The target is a DUF3168 domain-containing protein from an unclassified Mesorhizobium.

Target sequence: MSAALDLQDLILNTLTADAALMTMINGVWDQPPVAATSFADPKAAYISFGPHDYAEDDDEGIVSGIHTFQLDVWSRTVGFPASKQIGDRVKAILHEANLSVSTENALVEIRVPSVRYMRDPDGTTSRGIIKVTALIEEP

Starting minibinder: GIDPAYWKKVFLETVKNGGTANEFFEEFEKWYRKHFHHHHHSKLEIKKPLYRLLRKTGLVKDYEKLKQ

A model of the two together, with the target as the first chain:
Amino acid sequence: MSAALDLQDLILNTLTADAALMTMINGVWDQPPVAATSFADPKAAYISFGPHDYAEDDDEGIVSGIHTFQLDVWSRTVGFPASKQIGDRVKAILHEANLSVSTENALVEIRVPSVRYMRDPDGTTSRGIIKVTALIEEP
Amino acid sequence: GIDPAYWKKVFLETVKNGGTANEFFEEFEKWYRKHFHHHHHSKLEIKKPLYRLLRKTGLVKDYEKLKQ
């Protein structure tokens, strides 16, 4: 089973299982549907998957790698607090959490080393960029 | 070094007593920091030898399941 697919499935399931986070967002999406991105959506906020990088980190004949990927927080509510509240919650859920993937791969460590926040030029959308790193050993 | 039979026994006792994966890791971490006290160790630096131990004892899947 692909370690990258395992990791994406883990992140999706872990984030959508958190009640506090799901109070603030309408979903975690690979390809958000138009309705989810609309200002008419009751929450007007979501998370989407961004770029994913892999770097080999083999150790003593063990196949392992460092996965670096991005989660994008999008909020169309007023001001920075909503996107920052969402980002803070994502970090609290993921950073150094003792999680496991559902396959034969082992998630040795997951971290959120950085989060950045910005606002679109017109001020109507705020964005959070969450970097996540994970070390996964493959059998 | 790290005694596989001892830590396998500790792991199995943790499971028997209804303990968590975090509790097992904290016991291993405490021991590891005590025995290699000349350096500060990140959690990743401790988790790598832990996973080598789990492989030697056949407990990787058991530990991953205990995280759930």

Every structure and outcome here is a computed view of the interface, and none has been measured in a lab.

The first mutant is Y51F, in helix 3 of the binder, where the tyrosine lies against target V108 and E137. Compared with the starting design, our template, the change computes as negative for binding. No reliable pose emerges. Only a hydroxyl has gone, so it may help in this setting, but the contacts do not show how.

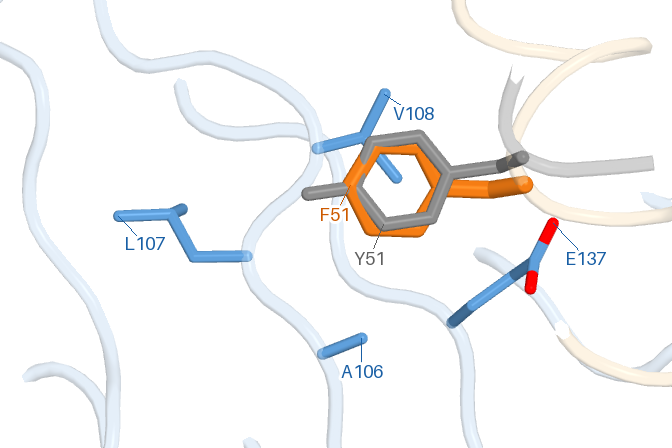
Y51F near target A106, L107, V108 and E137, with the old side chain gray, the new one orange and target residues blue. In every panel, a dashed line is a polar contact in that particular model; the discussion ignores those that don't recur across predictions.

K48R/Y51R/R52K alters more of that helix. Besides Y51, it replaces K48, which pairs with target D57 and leans on L135, and R52, which pairs with target D59. Carrying these changes, the modelled complex appears less stable than the template. Its pose is uncertain. Putting a charge where a ring covered target V108 could be costly, though either of the other swaps might contribute.

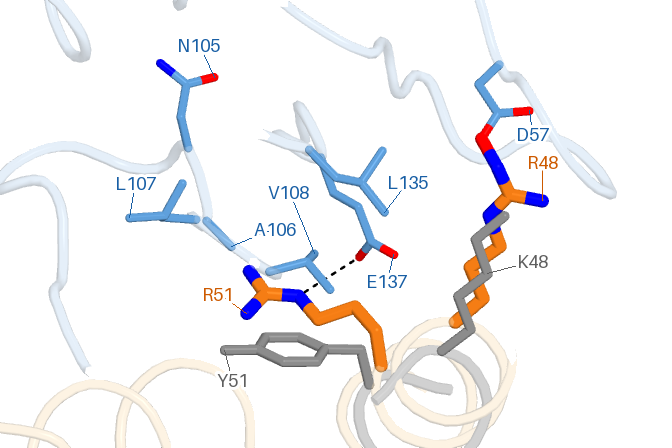
Y51R and K48R near target D57, V108, L135 and E137.

In L44Y/Y51V/K67V, the old L44 rests on target E109 and Y51 on V108 and E137. K67, in helix 4, runs along the target's N98–S100 loop and hydrogen-bonds to the backbone of L99 and L107. Predicted binding drops, and the binder has no settled position. Valine cannot make the lysine's side-chain bonds, which is one plausible cost among these changes.

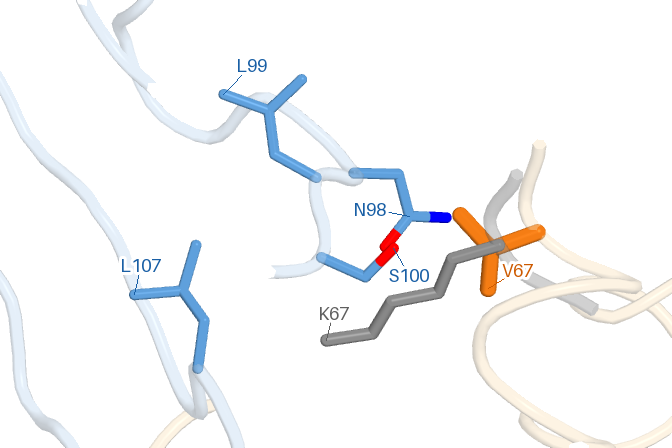
K67V beside target N98, L99, S100 and L107.

E64Q removes a charge from helix 4, where the glutamate touches target S100 and A106 and makes a backbone hydrogen bond with S100. This mutant is predicted to leave the binder less able to bind. No dependable pose results. Glutamine is almost the same shape, so I suspect the carboxylate itself matters.

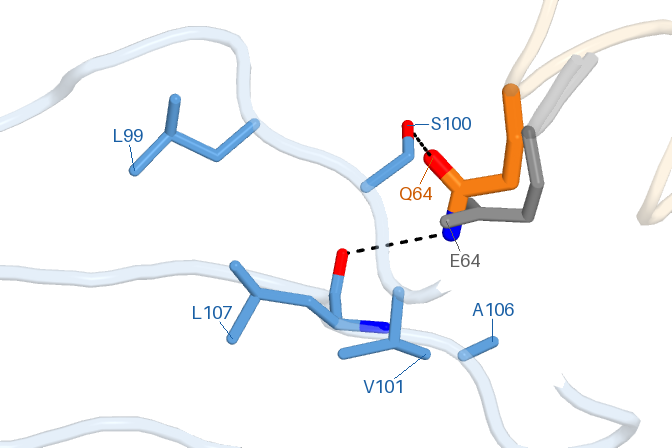
E64Q near target S100, A106 and L107.

K67R lengthens the basic side chain that reaches the backbone of target L99 and L107. The mutant probably binds better, going by the prediction, and becomes the template. R67 keeps those bonds and adds a backbone hydrogen bond with target N98. Elsewhere, binder R55 picks up the backbone of target E104 and E137, while binder N22 lets go of N98. A guanidinium can donate hydrogen bonds in several directions, which likely suits this cluster of backbone carbonyls.

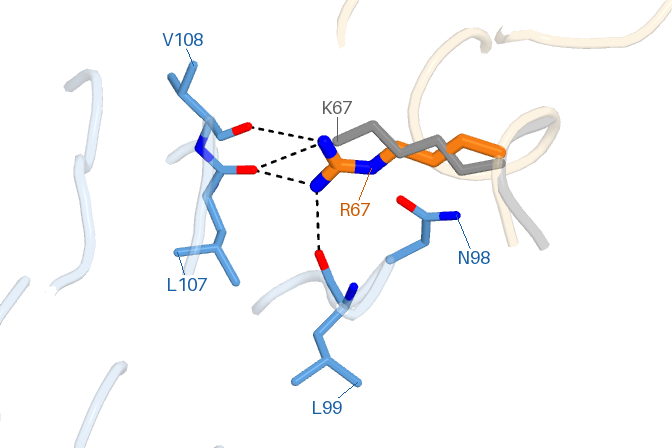
K67R near target N98, L99, L107 and V108, with the old binder laid onto the new pose.

E64M puts a hydrophobic chain in place of the glutamate, which now rests on target S100. Against the template, the computed effect on binding is strongly negative. The mutant cannot be placed with confidence. Methionine has the length but no charge, again suggesting a need for the acid.

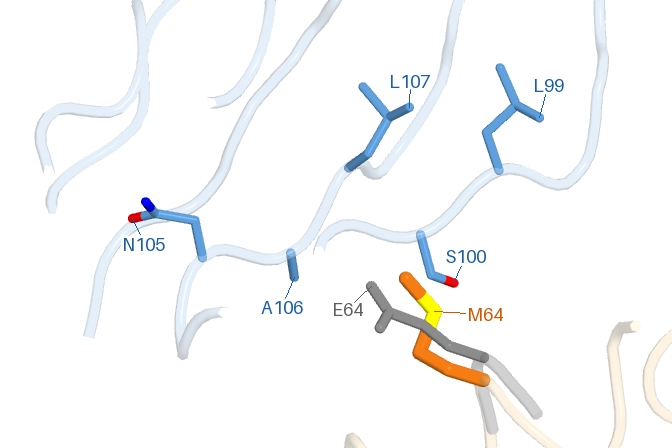
E64M near target S100, A106 and L107.

Q68R changes the binder's last residue, which only grazes target N98. With it, the modelled complex appears about as stable as the template, which stays. The arginine finds no lasting partner, presumably because the chain end is mobile and exposed.

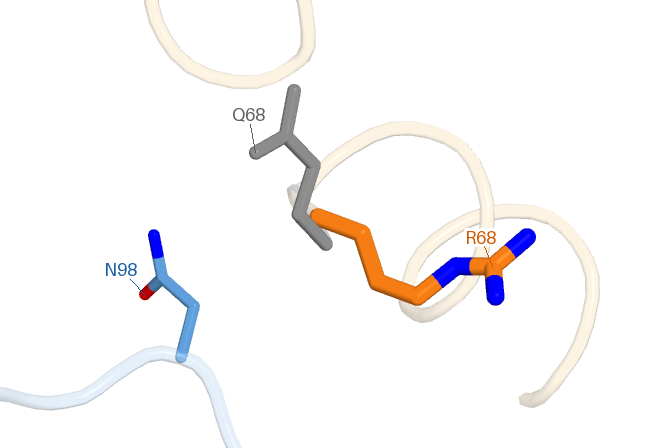
Q68R beside target N98.

P49V replaces a helix 3 proline that has no steady hold on the target. Predicted binding rises, and the template now carries V49 along with R67. The valine makes no steady contact either, although binder E64 now packs against target A106. The benefit is probably indirect: valine restores the backbone NH that proline lacks, and may steady the helix presenting K48, Y51 and R52.

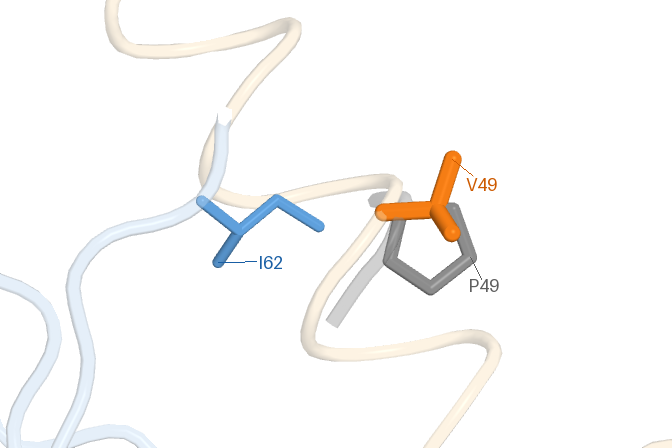
P49V with target I62 nearby.

Y51H/R67Y touches both contact helices. Y51 covers target A106, V108 and E137, and R67 bonds to the backbone around target N98, L99 and L107. The pair is expected to leave the binder less able to bind. H51 reaches only V108, and Y67 lies along target N98–S100 without the hydrogen bonds. Lost packing and lost backbone recognition are both plausible causes, and this mutant cannot separate them.

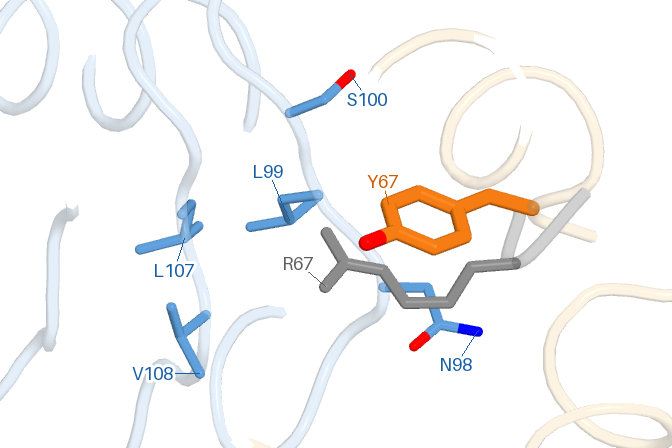
R67Y near target N98, L99, S100, L107 and V108.

E64P replaces a glutamate that by now touches target S100 and A106 and bonds to the backbone of L107. The mutant probably binds far worse, as modelled, and has no trustworthy pose. Like glutamine and methionine, proline lacks the carboxylate, and it may distort helix 4 as well.

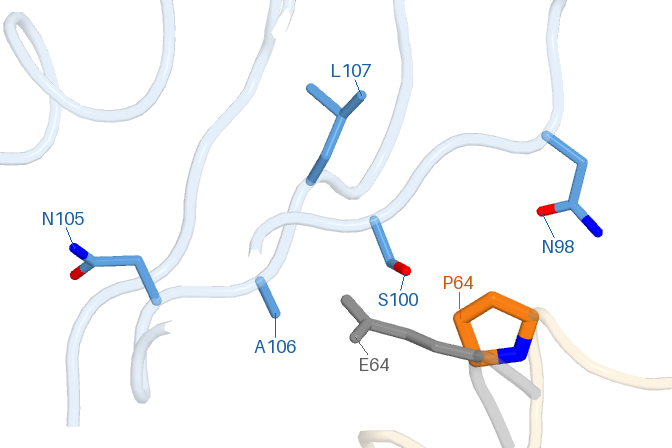
E64P near target S100, A106 and L107.

K43R swaps one basic residue for another at a helix 3 position with no steady target contact. The computed result is flat for binding, so the template is unchanged. R43 also stays clear of the target, and binder E64 slips off target A106 at no evident cost. The position seems too remote for this swap to matter.

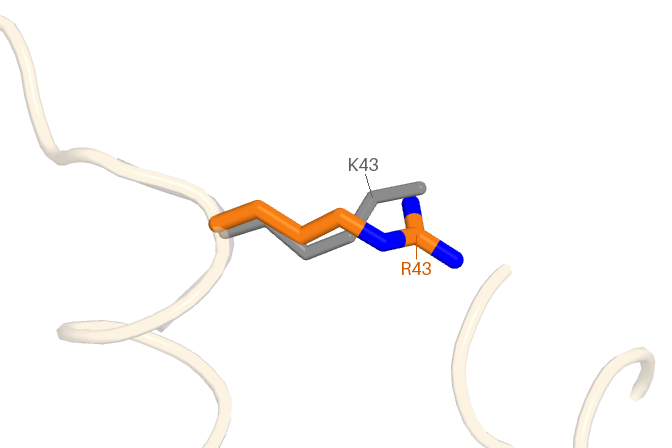
K43R, with no target residue close enough to draw.

K48Y/R52Y/R55N replaces a row of basic residues on helix 3. K48 pairs with target D57 and D59, R52 touches target I62 and pairs with E137, and R55 holds target E137 and the backbone of E104. Carrying these changes, the predicted complex appears much less stable than the template. No convincing pose remains. Stripping so much positive charge from a helix facing an acidic surface is the likely reason, though no single change can be blamed.

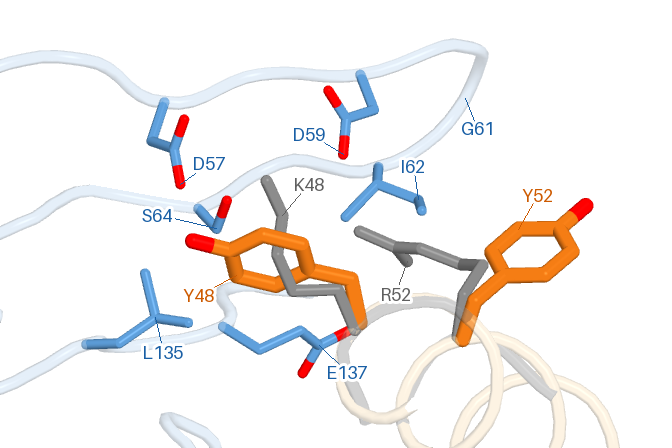
K48Y and R52Y near target D57, D59, I62 and E137, with the mutant laid onto the earlier design's pose.

R52K/K61R/R67K keeps every charge but changes its shape. R52 contacts target I62, E137 and E138, K61 in helix 4 bonds to the backbone of target V101, T103 and N105, and R67 holds the N98 loop. Predicted binding drops sharply. K52 turns toward target D59 and E60, R61 keeps only T103 of its backbone partners, and K67 loses the bond with N98. Binder R55 also loses its backbone bonds. Charge alone is apparently insufficient, and the geometry of the donors seems to count.

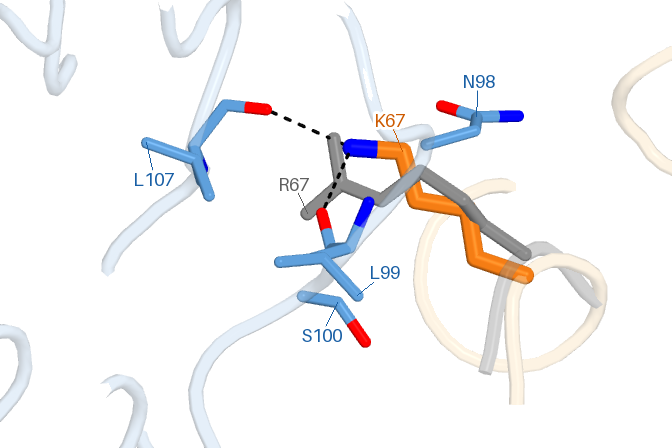
R67K near target N98, L99, S100 and L107, with the old binder laid onto the new pose.

Y51F/R52W/V60L makes the binding face more hydrophobic. Y51 sits on target A106, V108 and E137, R52 spans target I62, E137 and E138, and V60 in helix 4 only brushes target A106. The combination is predicted to leave the binder better able to bind, and it becomes the template. F51 keeps the tyrosine's contacts, W52 lies on target I62 and bonds to the G61 backbone, and L60 now packs against A106. Binder R67 gains the backbone of target V108, while binder K61 loses much of its grip. Fuller nonpolar packing plausibly outweighs the lost salt bridge. Y51F alone was unfavorable in the starting design, so it is either context-dependent or carried by its companions.

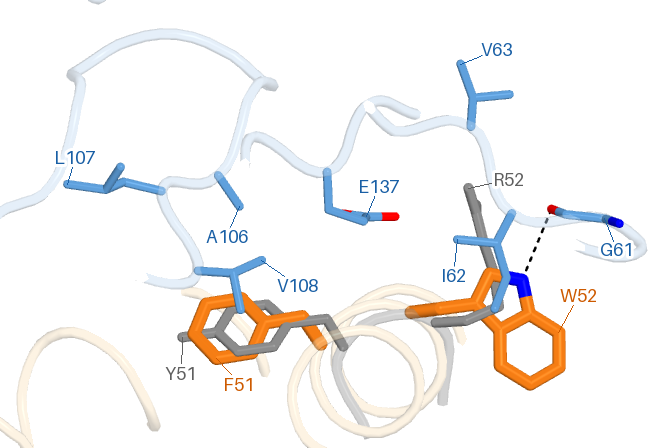
Y51F and R52W near target G61, I62, A106, V108 and E137.

T57I/Y63F changes binder residues in helices 3 and 4, neither in steady contact with the target. The mutant probably binds better, by the prediction, and both changes join the template. I57 and F63 make no steady contact either, so the interface does not explain the gain. Better packing within the binder is one possibility.

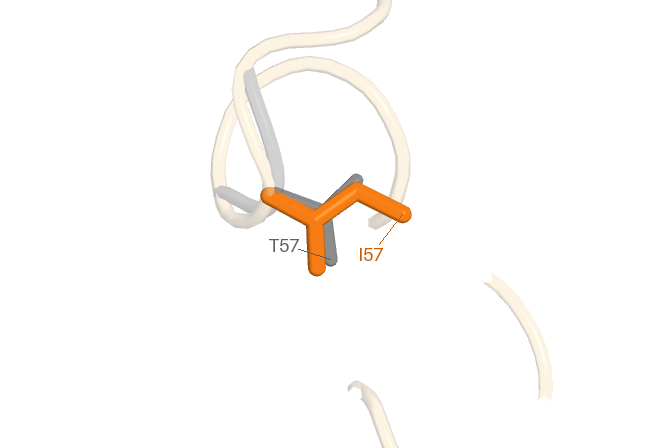
T57I, with no target residue close enough to draw.

L44A/R55K shortens side chains at either end of the helix 3 contact strip. L44 rests on target E109 and L135, while R55 pairs with target E137, bonds to the backbone of E104 and E137, and lies against P139. Relative to the template, the pair computes as strongly negative for binding. Both new residues merely skim the surface, and K55 makes neither the salt bridge nor the backbone bonds. Reach seems to matter, although the loss cannot be divided between them.

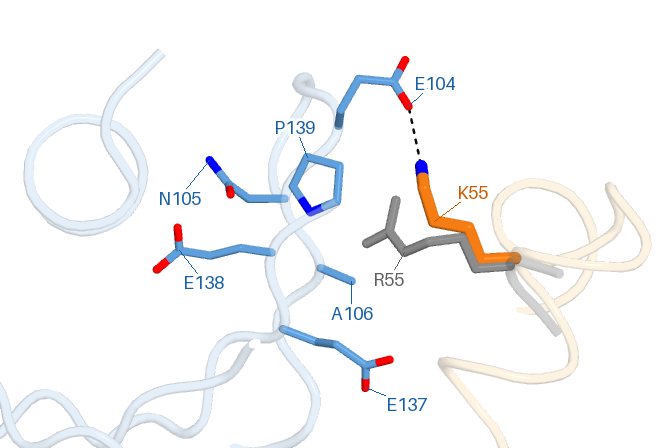
R55K near target E104, E137, E138 and P139.

W52I exchanges the indole, which lies on target I62 and bonds to the G61 backbone, for a smaller aliphatic group. With this change, the modelled complex appears much less stable than the template. I52 touches target I62 and E137 but cannot bond to G61, and binder R55 loses the E137 backbone. New hydrogen bonds from binder K48 and Q68 do not compensate. Hydrophobicity alone seems inadequate here; tryptophan probably contributes both its broad face and its NH.

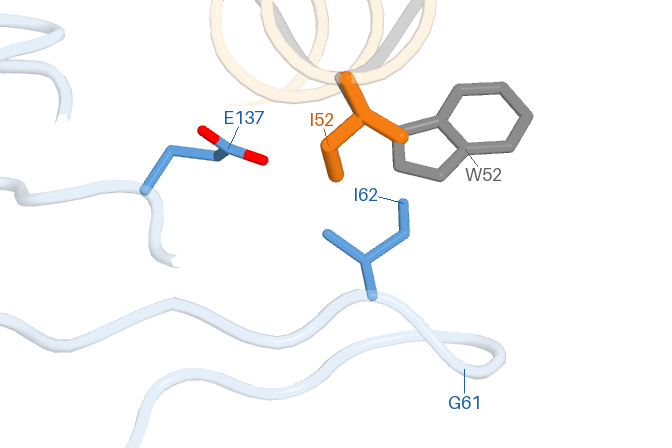
W52I beside target G61, I62 and E137.

The best design overall carries P49V/Y51F/R52W/T57I/V60L/Y63F/K67R. It has a confidently modelled interface and is predicted to bind far better than the starting design.

Final sequence: GIDPAYWKKVFLETVKNGGTANEFFEEFEKWYRKHFHHHHHSKLEIKKVLFWLLRKIGLLKDFEKLRQ

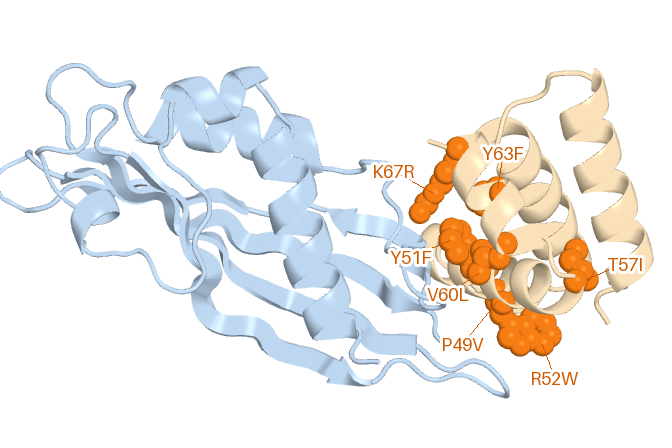
The final complex, with the target pale blue, the binder pale orange and side chains that differ from the start as orange spheres.

The predictions favor a binder that covers the target's exposed nonpolar side chains and surrounds that patch with well-placed hydrogen-bond donors. In the center, binder F51 and L60 cover target A106, with F51 extending onto V108, while binder L44 reaches target L135. At binder position 52, tryptophan both packs on target I62 and bonds to the G61 backbone, and it fares much better than isoleucine.

Around the edge, the favored designs keep binder K47 against target E109, K48 against D57, and R55 against E137 and the nearby backbone, with K61 reaching the backbone of target T103. Binder position 67 prefers arginine to lysine, apparently for the backbone of target N98, L99, L107 and V108. That preference comes from an isolated change, whereas the evidence at 44, 48, 55 and 61 comes from combinations, and K47 is never varied. Glutamate is favored at binder position 64 over every replacement tried, even though it has no steady target contact in the final model. Away from the interface, valine is preferred to proline at 49, and I57 and F63 help as a pair.

The predictions argue against neutralizing the basic face of helix 3, putting small or charged residues at 51, placing proline at 49 or 64, and treating lysine and arginine as interchangeable where they meet the target's backbone. Arginine at the peripheral positions 43 and 68 brings no predicted gain.